A nanobody aimed at this site has to cover aromatic and aliphatic side chains that lie among lysines, an arginine and several carboxylates, burying the nonpolar surface without leaving a charge stranded. The target is a RelE/ParE family toxin of a type II toxin-antitoxin system from Sulfurimonas, and the binder is a 113-residue nanobody (VHH). All structures and binding effects described here, however plausible, are computed rather than measured.

Target sequence: MSFISKDSKNRALNFKSQLDNKINNLVGFPYKFKQSENHSDVNVRDMTFKGYTVTYLVENENDRISILDIYKWIDK

Starting binder: EVQLVESGGGVVQPGGSLRLSCVASRITVSTNLMAWYRQTPGNQRDWLATILPDGSTFYADSVKGRFTVSRDNAKNTVYLQMNSLRPEDTALYYCRDIDGNYWGQGTLVTVSS

A model of the two together, with the target as the first chain:
Amino acid sequence: MSFISKDSKNRALNFKSQLDNKINNLVGFPYKFKQSENHSDVNVRDMTFKGYTVTYLVENENDRISILDIYKWIDK
Amino acid sequence: EVQLVESGGGVVQPGGSLRLSCVASRITVSTNLMAWYRQTPGNQRDWLATILPDGSTFYADSVKGRFTVSRDNAKNTVYLQMNSLRPEDTALYYCRDIDGNYWGQGTLVTVSS
Repeated sequence: MSFISKDSKNRALNFKSQLDNKINNLVGFPYKFKQSENHSDVNVRDMTFKGYTVTYLVENENDRISILDIYKWIDK
Repeated sequence: EVQLVESGGGVVQPGGSLRLSCVASRITVSTNLMAWYRQTPGNQRDWLATILPDGSTFYADSVKGRFTVSRDNAKNTVYLQMNSLRPEDTALYYCRDIDGNYWGQGTLVTVSS
């Protein structure tokens, strides 16, 4: 009755898990998204995720992606 | 009008702890991405931590392991627990409603011996 649940498997993929997966996939394609308009550094990029802008830094020396900001762009 | 009011700042010695509070009105903290930022004079605001509606959290590398964001939905309040404070943590700390792009006025934290 309760030991097999399709919902349990689906609920393993929450917002945080999905974003972490997206960031991890960027390691192979770190410049996939455009350079952040708020930064002059070419290594600072803006990714759109579920309506948010995630600003990240490409750290080539360590093959790392670091989150610098999560915000919602509002044209006002 | 939406208001975010930070409190709990003060002067603390290195290695000390503080808990900041952000009391919100006219928005519900449990349904929005809520975040903490800090700013030193002459610099841009630095993102520190975000708490999501489902309770999950993200942290900047500089504070990971030392700072904890949490909330009390009944009080419509977001917290930042700051441990192992360092002089470089001295800053004006801001609460932000990311979804509405609203900012508080800030609360000052000074870490000094």

Numbering is sequential along each chain and follows no antibody scheme. In the starting model, the binder's CDR2 lies against the target helix bearing Phe15 and Lys16, its framework meets the strand around Asp69, and CDR1 and CDR3 converge on target Tyr52. Each candidate adds one binder mutation to the running best.

## Candidate 1: I98W

Ile98, in the binder's CDR3, packs against target Tyr52 and Tyr71. As long as I98W is included, the binder is predicted to fall far short of the starting design. No reliable pose emerges, perhaps because the indole is too large for the space beside these tyrosines.

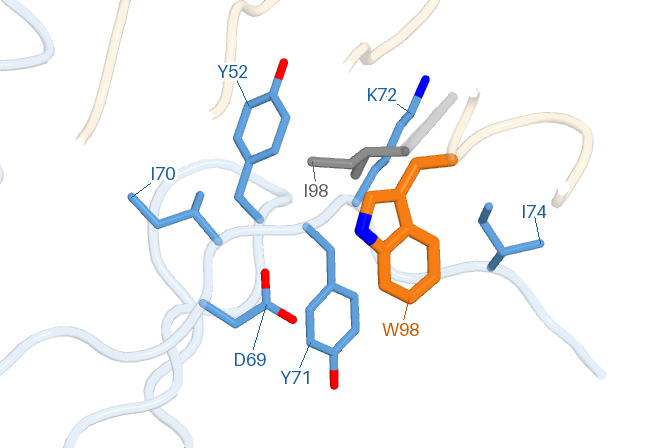
I98W near target Tyr52, Tyr71 and Lys72, with the old side chain gray, the new one orange and target residues blue. These views use one predicted model apiece and draw its polar contacts as dashes; the text counts only contacts that most of the models share.

## Candidate 2: T57I

Binder Thr57, in CDR2, hydrogen bonds through its backbone to target Lys16. The predicted effect of T57I on binding is favorable, and the mutation is carried forward. Ile57 only grazes Lys16, so the contacts do not explain the gain.

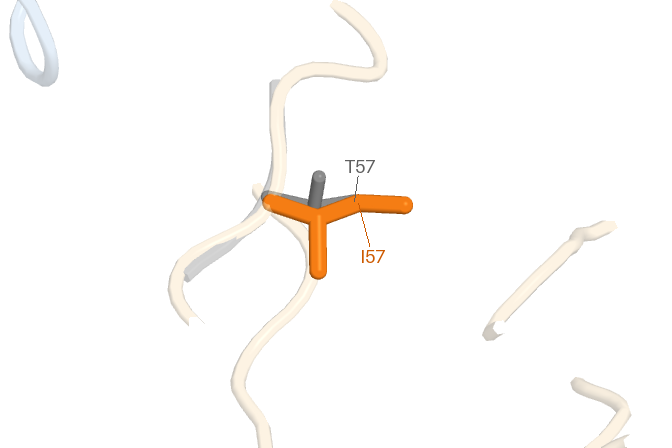
T57I, with no target residue close enough to be drawn.

## Candidate 3: D54T

Here D54T is examined, at a CDR2 position with no steady target contact. Predicted binding is greatly diminished by it. Thr54 makes no steady contact either. Elsewhere, binder Trp47 gains target Ile70, binder Phe58 loses target Ile67, and the salt bridge from binder Asp61 to target Arg64 disappears. The effect may be indirect, through the shape of the loop.

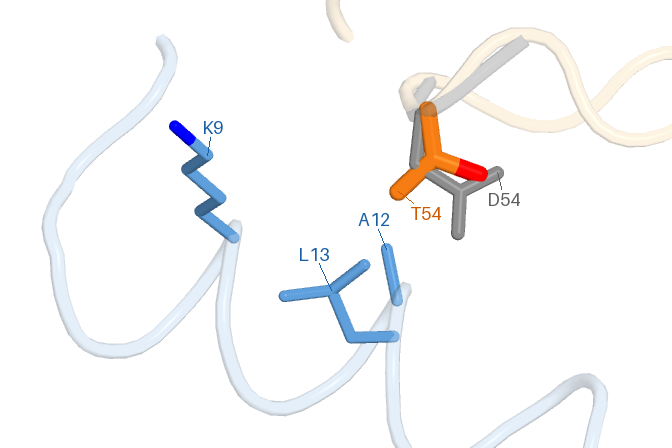
D54T near target Lys9, Ala12 and Leu13, with the old binder laid onto the new pose.

## Candidate 4: L52Y

Binder Leu52, in CDR2, rests on target Phe15. L52Y is computed to be strongly unfavorable for binding. The candidate cannot be placed with confidence, which suggests too little room for a rigid phenol ring against the helix.

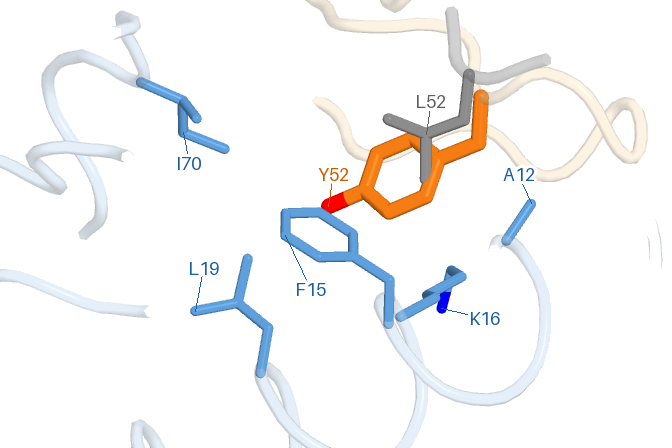
L52Y near target Ala12, Phe15, Lys16, Leu19 and Ile70.

## Candidate 5: F58D

Binder Phe58, in CDR2, covers target Phe15, Lys16, Leu19, Ile67 and Ile70. Relative to the running best, F58D makes the nanobody a far poorer predicted binder. The model settles on no dependable pose. Although Lys16 is nearby, the patch is mostly hydrocarbon, and stripping water from a carboxylate there is probably costly.

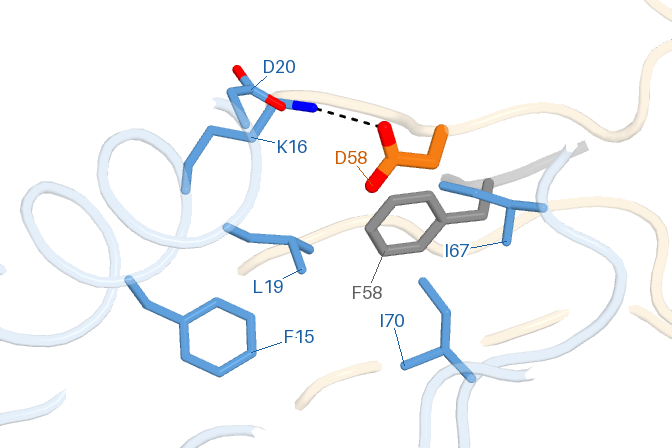
F58D near target Phe15, Lys16, Leu19, Ile67 and Ile70.

## Candidate 6: L52T

L52T replaces the binder leucine that touches target Phe15. With it included, the binder is expected to track the running best closely, and Leu52 is kept. Thr52 still packs on Phe15, while binder Asp54 and Ser56 gain hydrogen bonds to the backbone of target Phe15 and Lys16, respectively. The position seems more tolerant of shrinking than of enlargement.

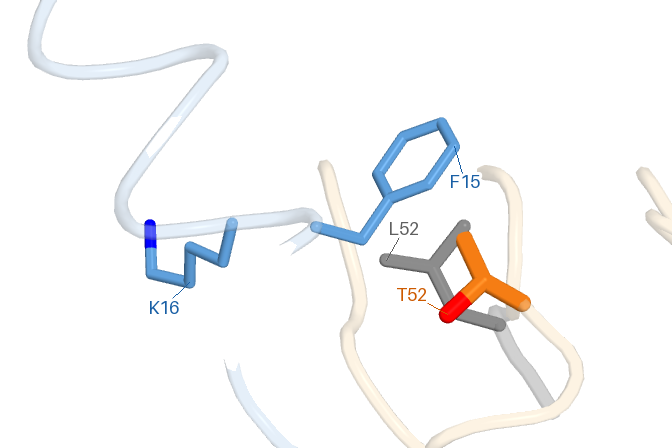
L52T beside target Phe15 and Lys16.

## Candidate 7: T50I

Binder Thr50, in CDR2, lightly brushes target Ile70. The modelled effect of T50I on binding is strongly unfavorable. No convincing complex results. Isoleucine might seem a natural partner for Ile70, but the space may fit threonine too closely to accept a substitute.

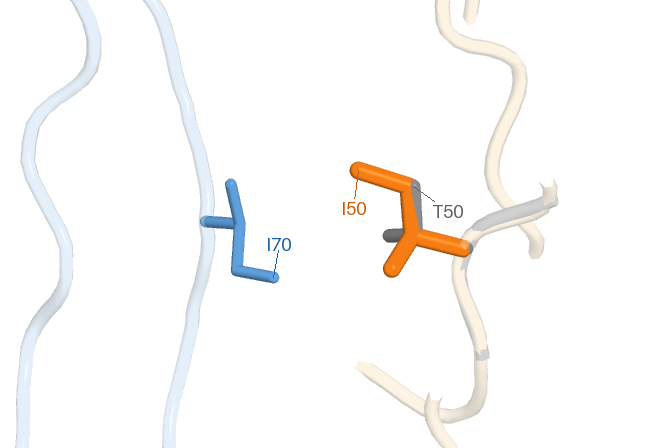
T50I near target Ile70, with the variant laid onto the earlier design's pose.

## Candidate 8: D99G

Here D99G is examined, removing a CDR3 side chain that packs on and hydrogen bonds to target Tyr52. Computed binding is sharply diminished, and the pose becomes uncertain. Glycine offers no side-chain acceptor for the tyrosine hydroxyl and no charge to complement nearby target Lys72, and it may also loosen the loop.

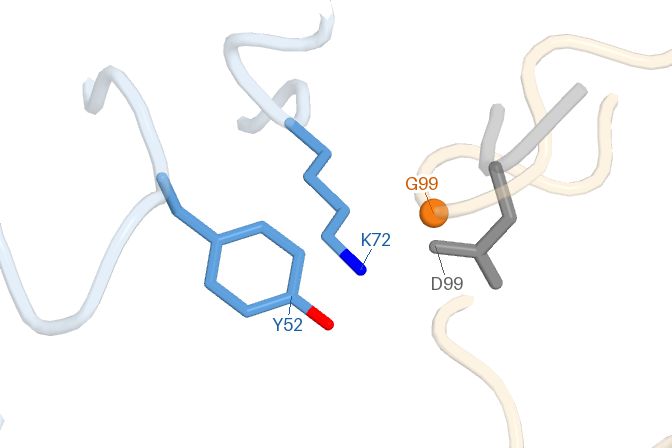
D99G near target Tyr52 and Lys72.

## Candidate 9: L33K

Binder Leu33, in CDR1, packs against target Tyr52. L33K is predicted to be highly unfavorable for binding. No trustworthy pose is found. A likely cause is an ammonium group forced into the nonpolar surroundings of target Phe15, Tyr52 and Ile70.

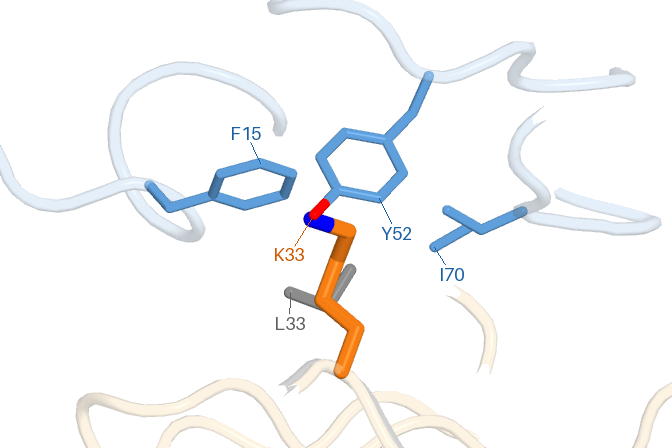
L33K near target Phe15, Tyr52 and Ile70, with the variant laid onto the earlier design's pose.

## Candidate 10: L33Y

L33Y puts an aromatic ring in place of the same leucine contact with target Tyr52. Relative to the running best, it gives a much poorer predicted binder. The placement is again unreliable, so the ring's bulk presumably outweighs any benefit from stacking.

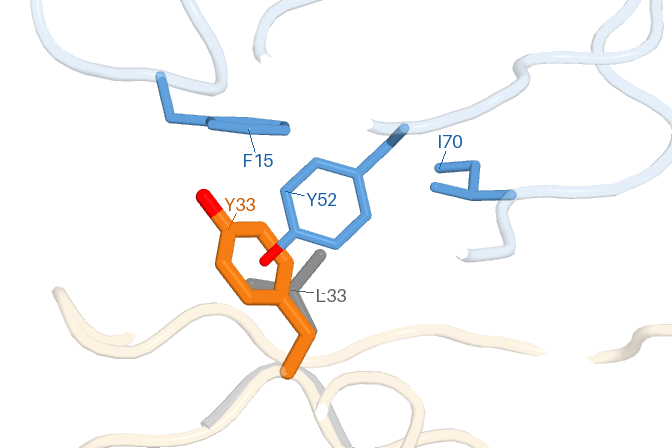
L33Y near target Phe15, Tyr52 and Ile70, with the variant laid onto the earlier design's pose.

## Candidate 11: D99T

D99T alters the binder aspartate that hydrogen bonds to target Tyr52. As long as it is included, the binder is expected to underperform the running best by a wide margin. No well-defined complex forms in the model. A neutral hydroxyl on a branched side chain apparently cannot stand in for the carboxylate.

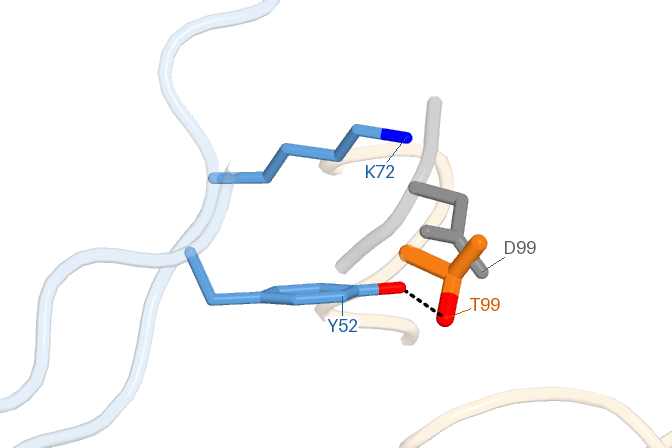
D99T near target Tyr52 and Lys72.

## Candidate 12: L33Q

L33Q exchanges the leucine lying on target Tyr52 for an amide of similar size. Its computed effect on binding is very unfavorable, and the pose is left unresolved. Since glutamine is neither charged nor bulky, polarity itself appears unwelcome here.

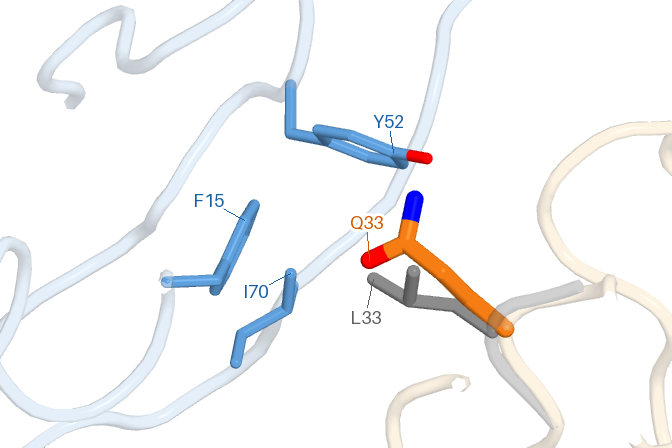
L33Q near target Phe15, Tyr52 and Ile70, with the variant laid onto the earlier design's pose.

## Candidate 13: I98Q

Here I98Q is examined, at the CDR3 contact with target Tyr52 and Tyr71. Predicted binding is greatly diminished by it. Gln98 packs on target Ile70, hydrogen bonds to its backbone and forms a main-chain hydrogen bond with target Lys72. However, it leaves both tyrosines, and binder Phe58 loses Ile70. The new polar bonds seem not to repay the lost packing.

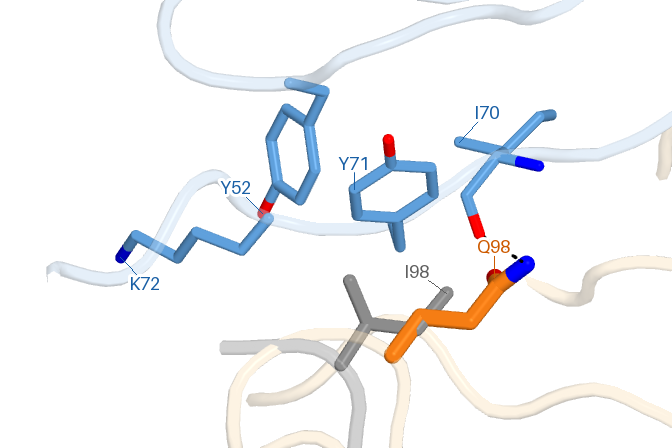
I98Q near target Tyr52, Ile70, Tyr71 and Lys72.

## Candidate 14: F58I

Binder Phe58 spans target Phe15, Lys16, Leu19, Ile67 and Ile70. F58I is predicted to be favorable for binding and joins T57I in the running best. Ile58 touches a narrower patch, Lys16 and Ile70, so breadth of contact does not explain the gain. Taken with F58D, this suggests that the position needs nonpolar character, and that a compact side chain may seat better than a ring.

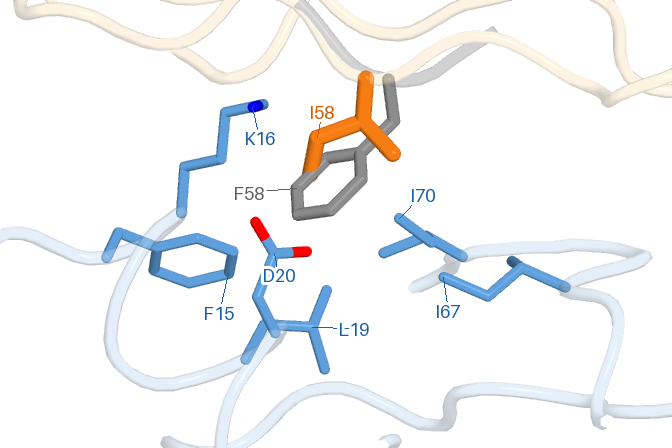
F58I near target Phe15, Lys16, Leu19, Ile67 and Ile70.

## Candidate 15: I98S

I98S shortens the binder side chain that packs on target Tyr52 and Tyr71. Relative to the running best, it makes a far poorer binder in the model. Ser98 keeps Tyr71, loses Tyr52 and forms main-chain hydrogen bonds with target Lys72 and Trp73.

Elsewhere, binder Leu33 gains target Ile70 and Tyr71, and binder Arg96 forms a salt bridge with target Asp69. Binder Leu52 loses target Lys16, while binder Asp61 loses its hydrogen bond to target Ser66 and its proximity to the like-charged Glu59. This rearrangement suggests that isoleucine's size and nonpolar surface help hold the pose.

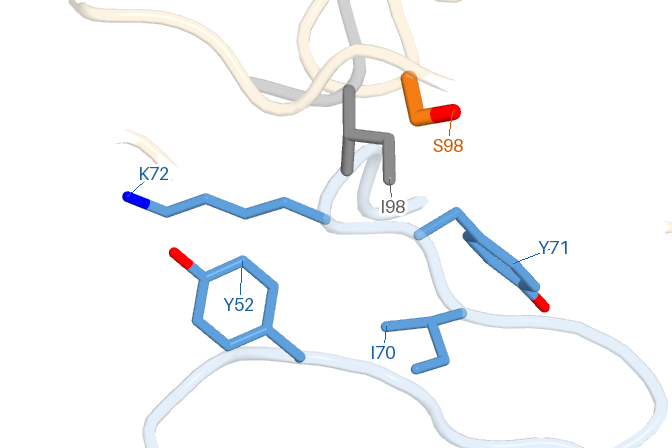
I98S near target Tyr52, Ile70, Tyr71 and Lys72.

## Candidate 16: R96Y

Binder Arg96, in CDR3, makes only glancing contact with target Asp69, Ile70 and Tyr71. With R96Y included, the binder is predicted to outbind the running best, so the mutation is retained. Tyr96 packs on target Lys76. Binder Ile98 and Asp99 gain backbone hydrogen bonds to target Trp73, and binder Asn101 packs on that tryptophan, although the salt bridge from Asp99 to target Lys72 is lost. Replacing a poorly paired cation with a ring may let the target's lysine-bearing tail settle against CDR3.

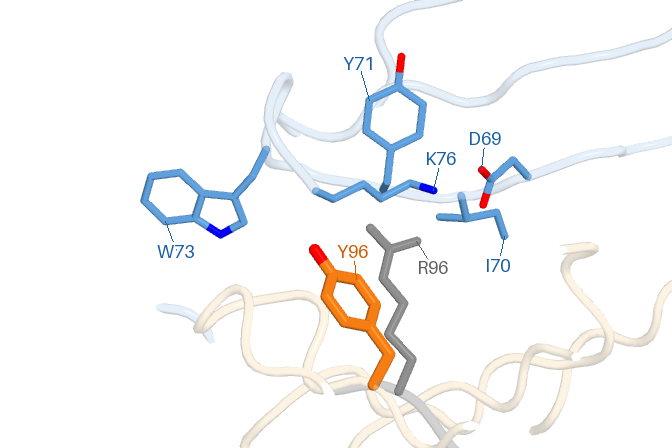
R96Y near target Asp69, Ile70, Tyr71, Trp73 and Lys76.

## Candidate 17: T50D

T50D replaces the binder threonine that just reaches target Ile70. The predicted effect on binding is strongly unfavorable, with no credible pose. Burying a charge beside Ile70 is probably costly. Together with T50I, this implies a tightly constrained position despite its slight contact.

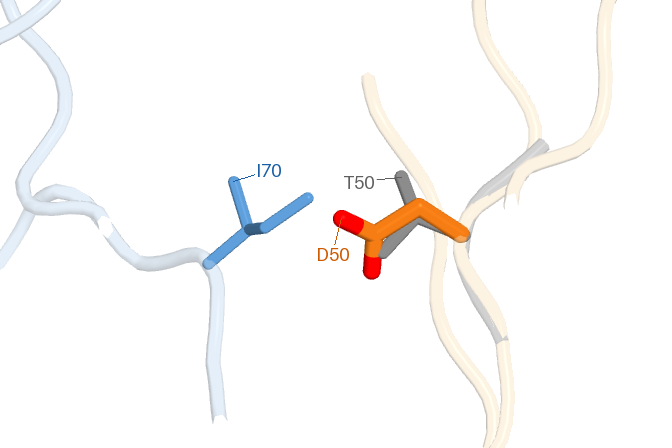
T50D near target Ile70, with the variant laid onto the earlier design's pose.

## Candidate 18: D99E

Here D99E is examined, where binder Asp99 packs on and hydrogen bonds to target Tyr52 and bonds through its backbone to target Trp73. Predicted binding is essentially unaffected, and Asp99 stays. Glu99 preserves these contacts and restores the salt bridge to target Lys72, without evident benefit. Set against glycine and threonine, it suggests that the carboxylate matters more than its exact reach.

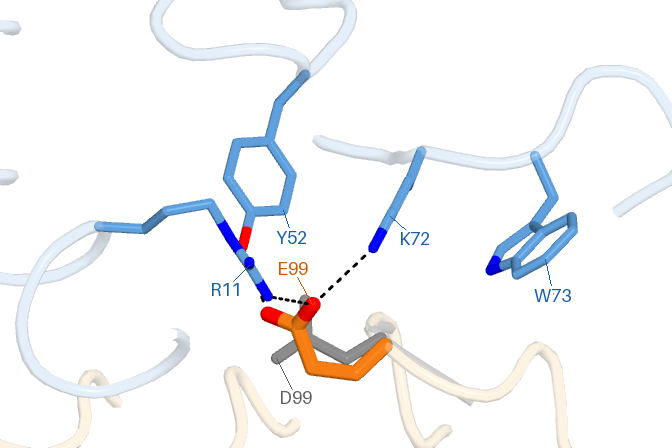
D99E near target Arg11, Tyr52, Lys72 and Trp73.

## Candidate 19: L33I

Binder Leu33 now packs on both Phe15 and Tyr52 of the target. L33I is computed to be about neutral for binding and is not adopted. Ile33 keeps Tyr52 but not Phe15. Binder Thr31 gains target Ile4, while binder Leu52 and Asp99 lose their packing on target Lys16 and Tyr52, respectively. An aliphatic side chain of this size appears sufficient with either branching.

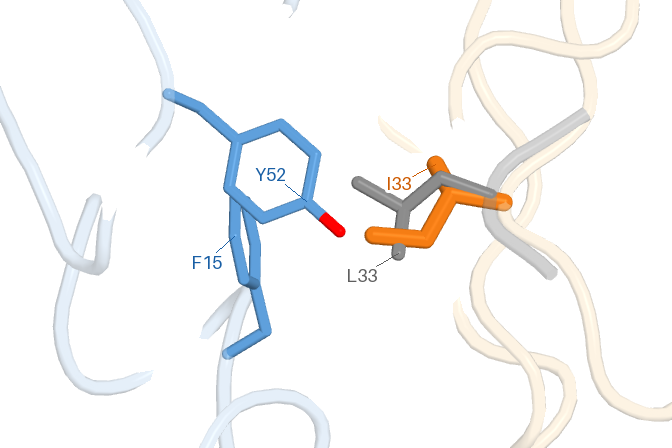
L33I beside target Phe15 and Tyr52.

## The resulting design

The best design overall is candidate 16, carrying T57I/F58I/R96Y. It is predicted to bind far better than the starting design, and its interface is modelled with confidence.

Final binder: EVQLVESGGGVVQPGGSLRLSCVASRITVSTNLMAWYRQTPGNQRDWLATILPDGSIIYADSVKGRFTVSRDNAKNTVYLQMNSLRPEDTALYYCYDIDGNYWGQGTLVTVSS

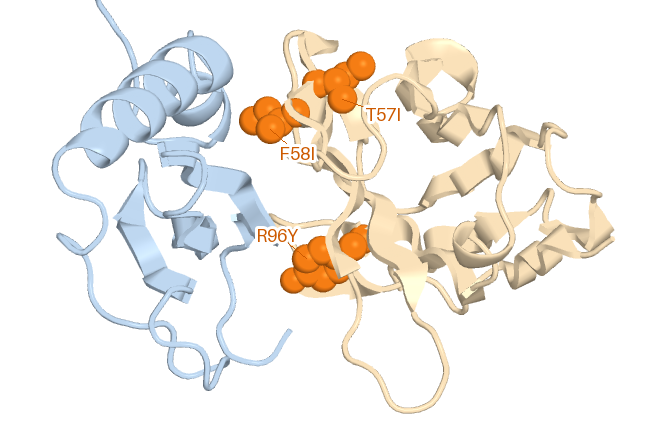
The whole final complex, with the target pale blue, the binder pale orange and the side chains that differ from the start as orange spheres.

The predictions favor medium-sized aliphatic side chains against this target's aromatic and nonpolar patches: leucine or isoleucine at binder position 33 and isoleucine at 98 around target Tyr52, and isoleucine at 58 against target Phe15, Lys16 and Ile70. They also favor a carboxylate at 99 to meet Tyr52, tyrosine at 96 against target Lys76, and leucine or threonine at 52 against Phe15. Ile57, Asp54 and Thr50 of the binder are preferred for reasons the contacts leave unclear. In the framework, binder Tyr37 hydrogen bonds to target Asp69, Trp47 covers target Ile67 to Ile70, and Asp61 pairs with target Arg64, though none of these positions is varied.

The predictions argue against large rings at binder positions 33, 52 and 98, polar or charged substitutes at 33, 58 and 98, and loss of the acid at 99. Added hydrogen bonds do not appear to make up for lost packing on the target's tyrosines.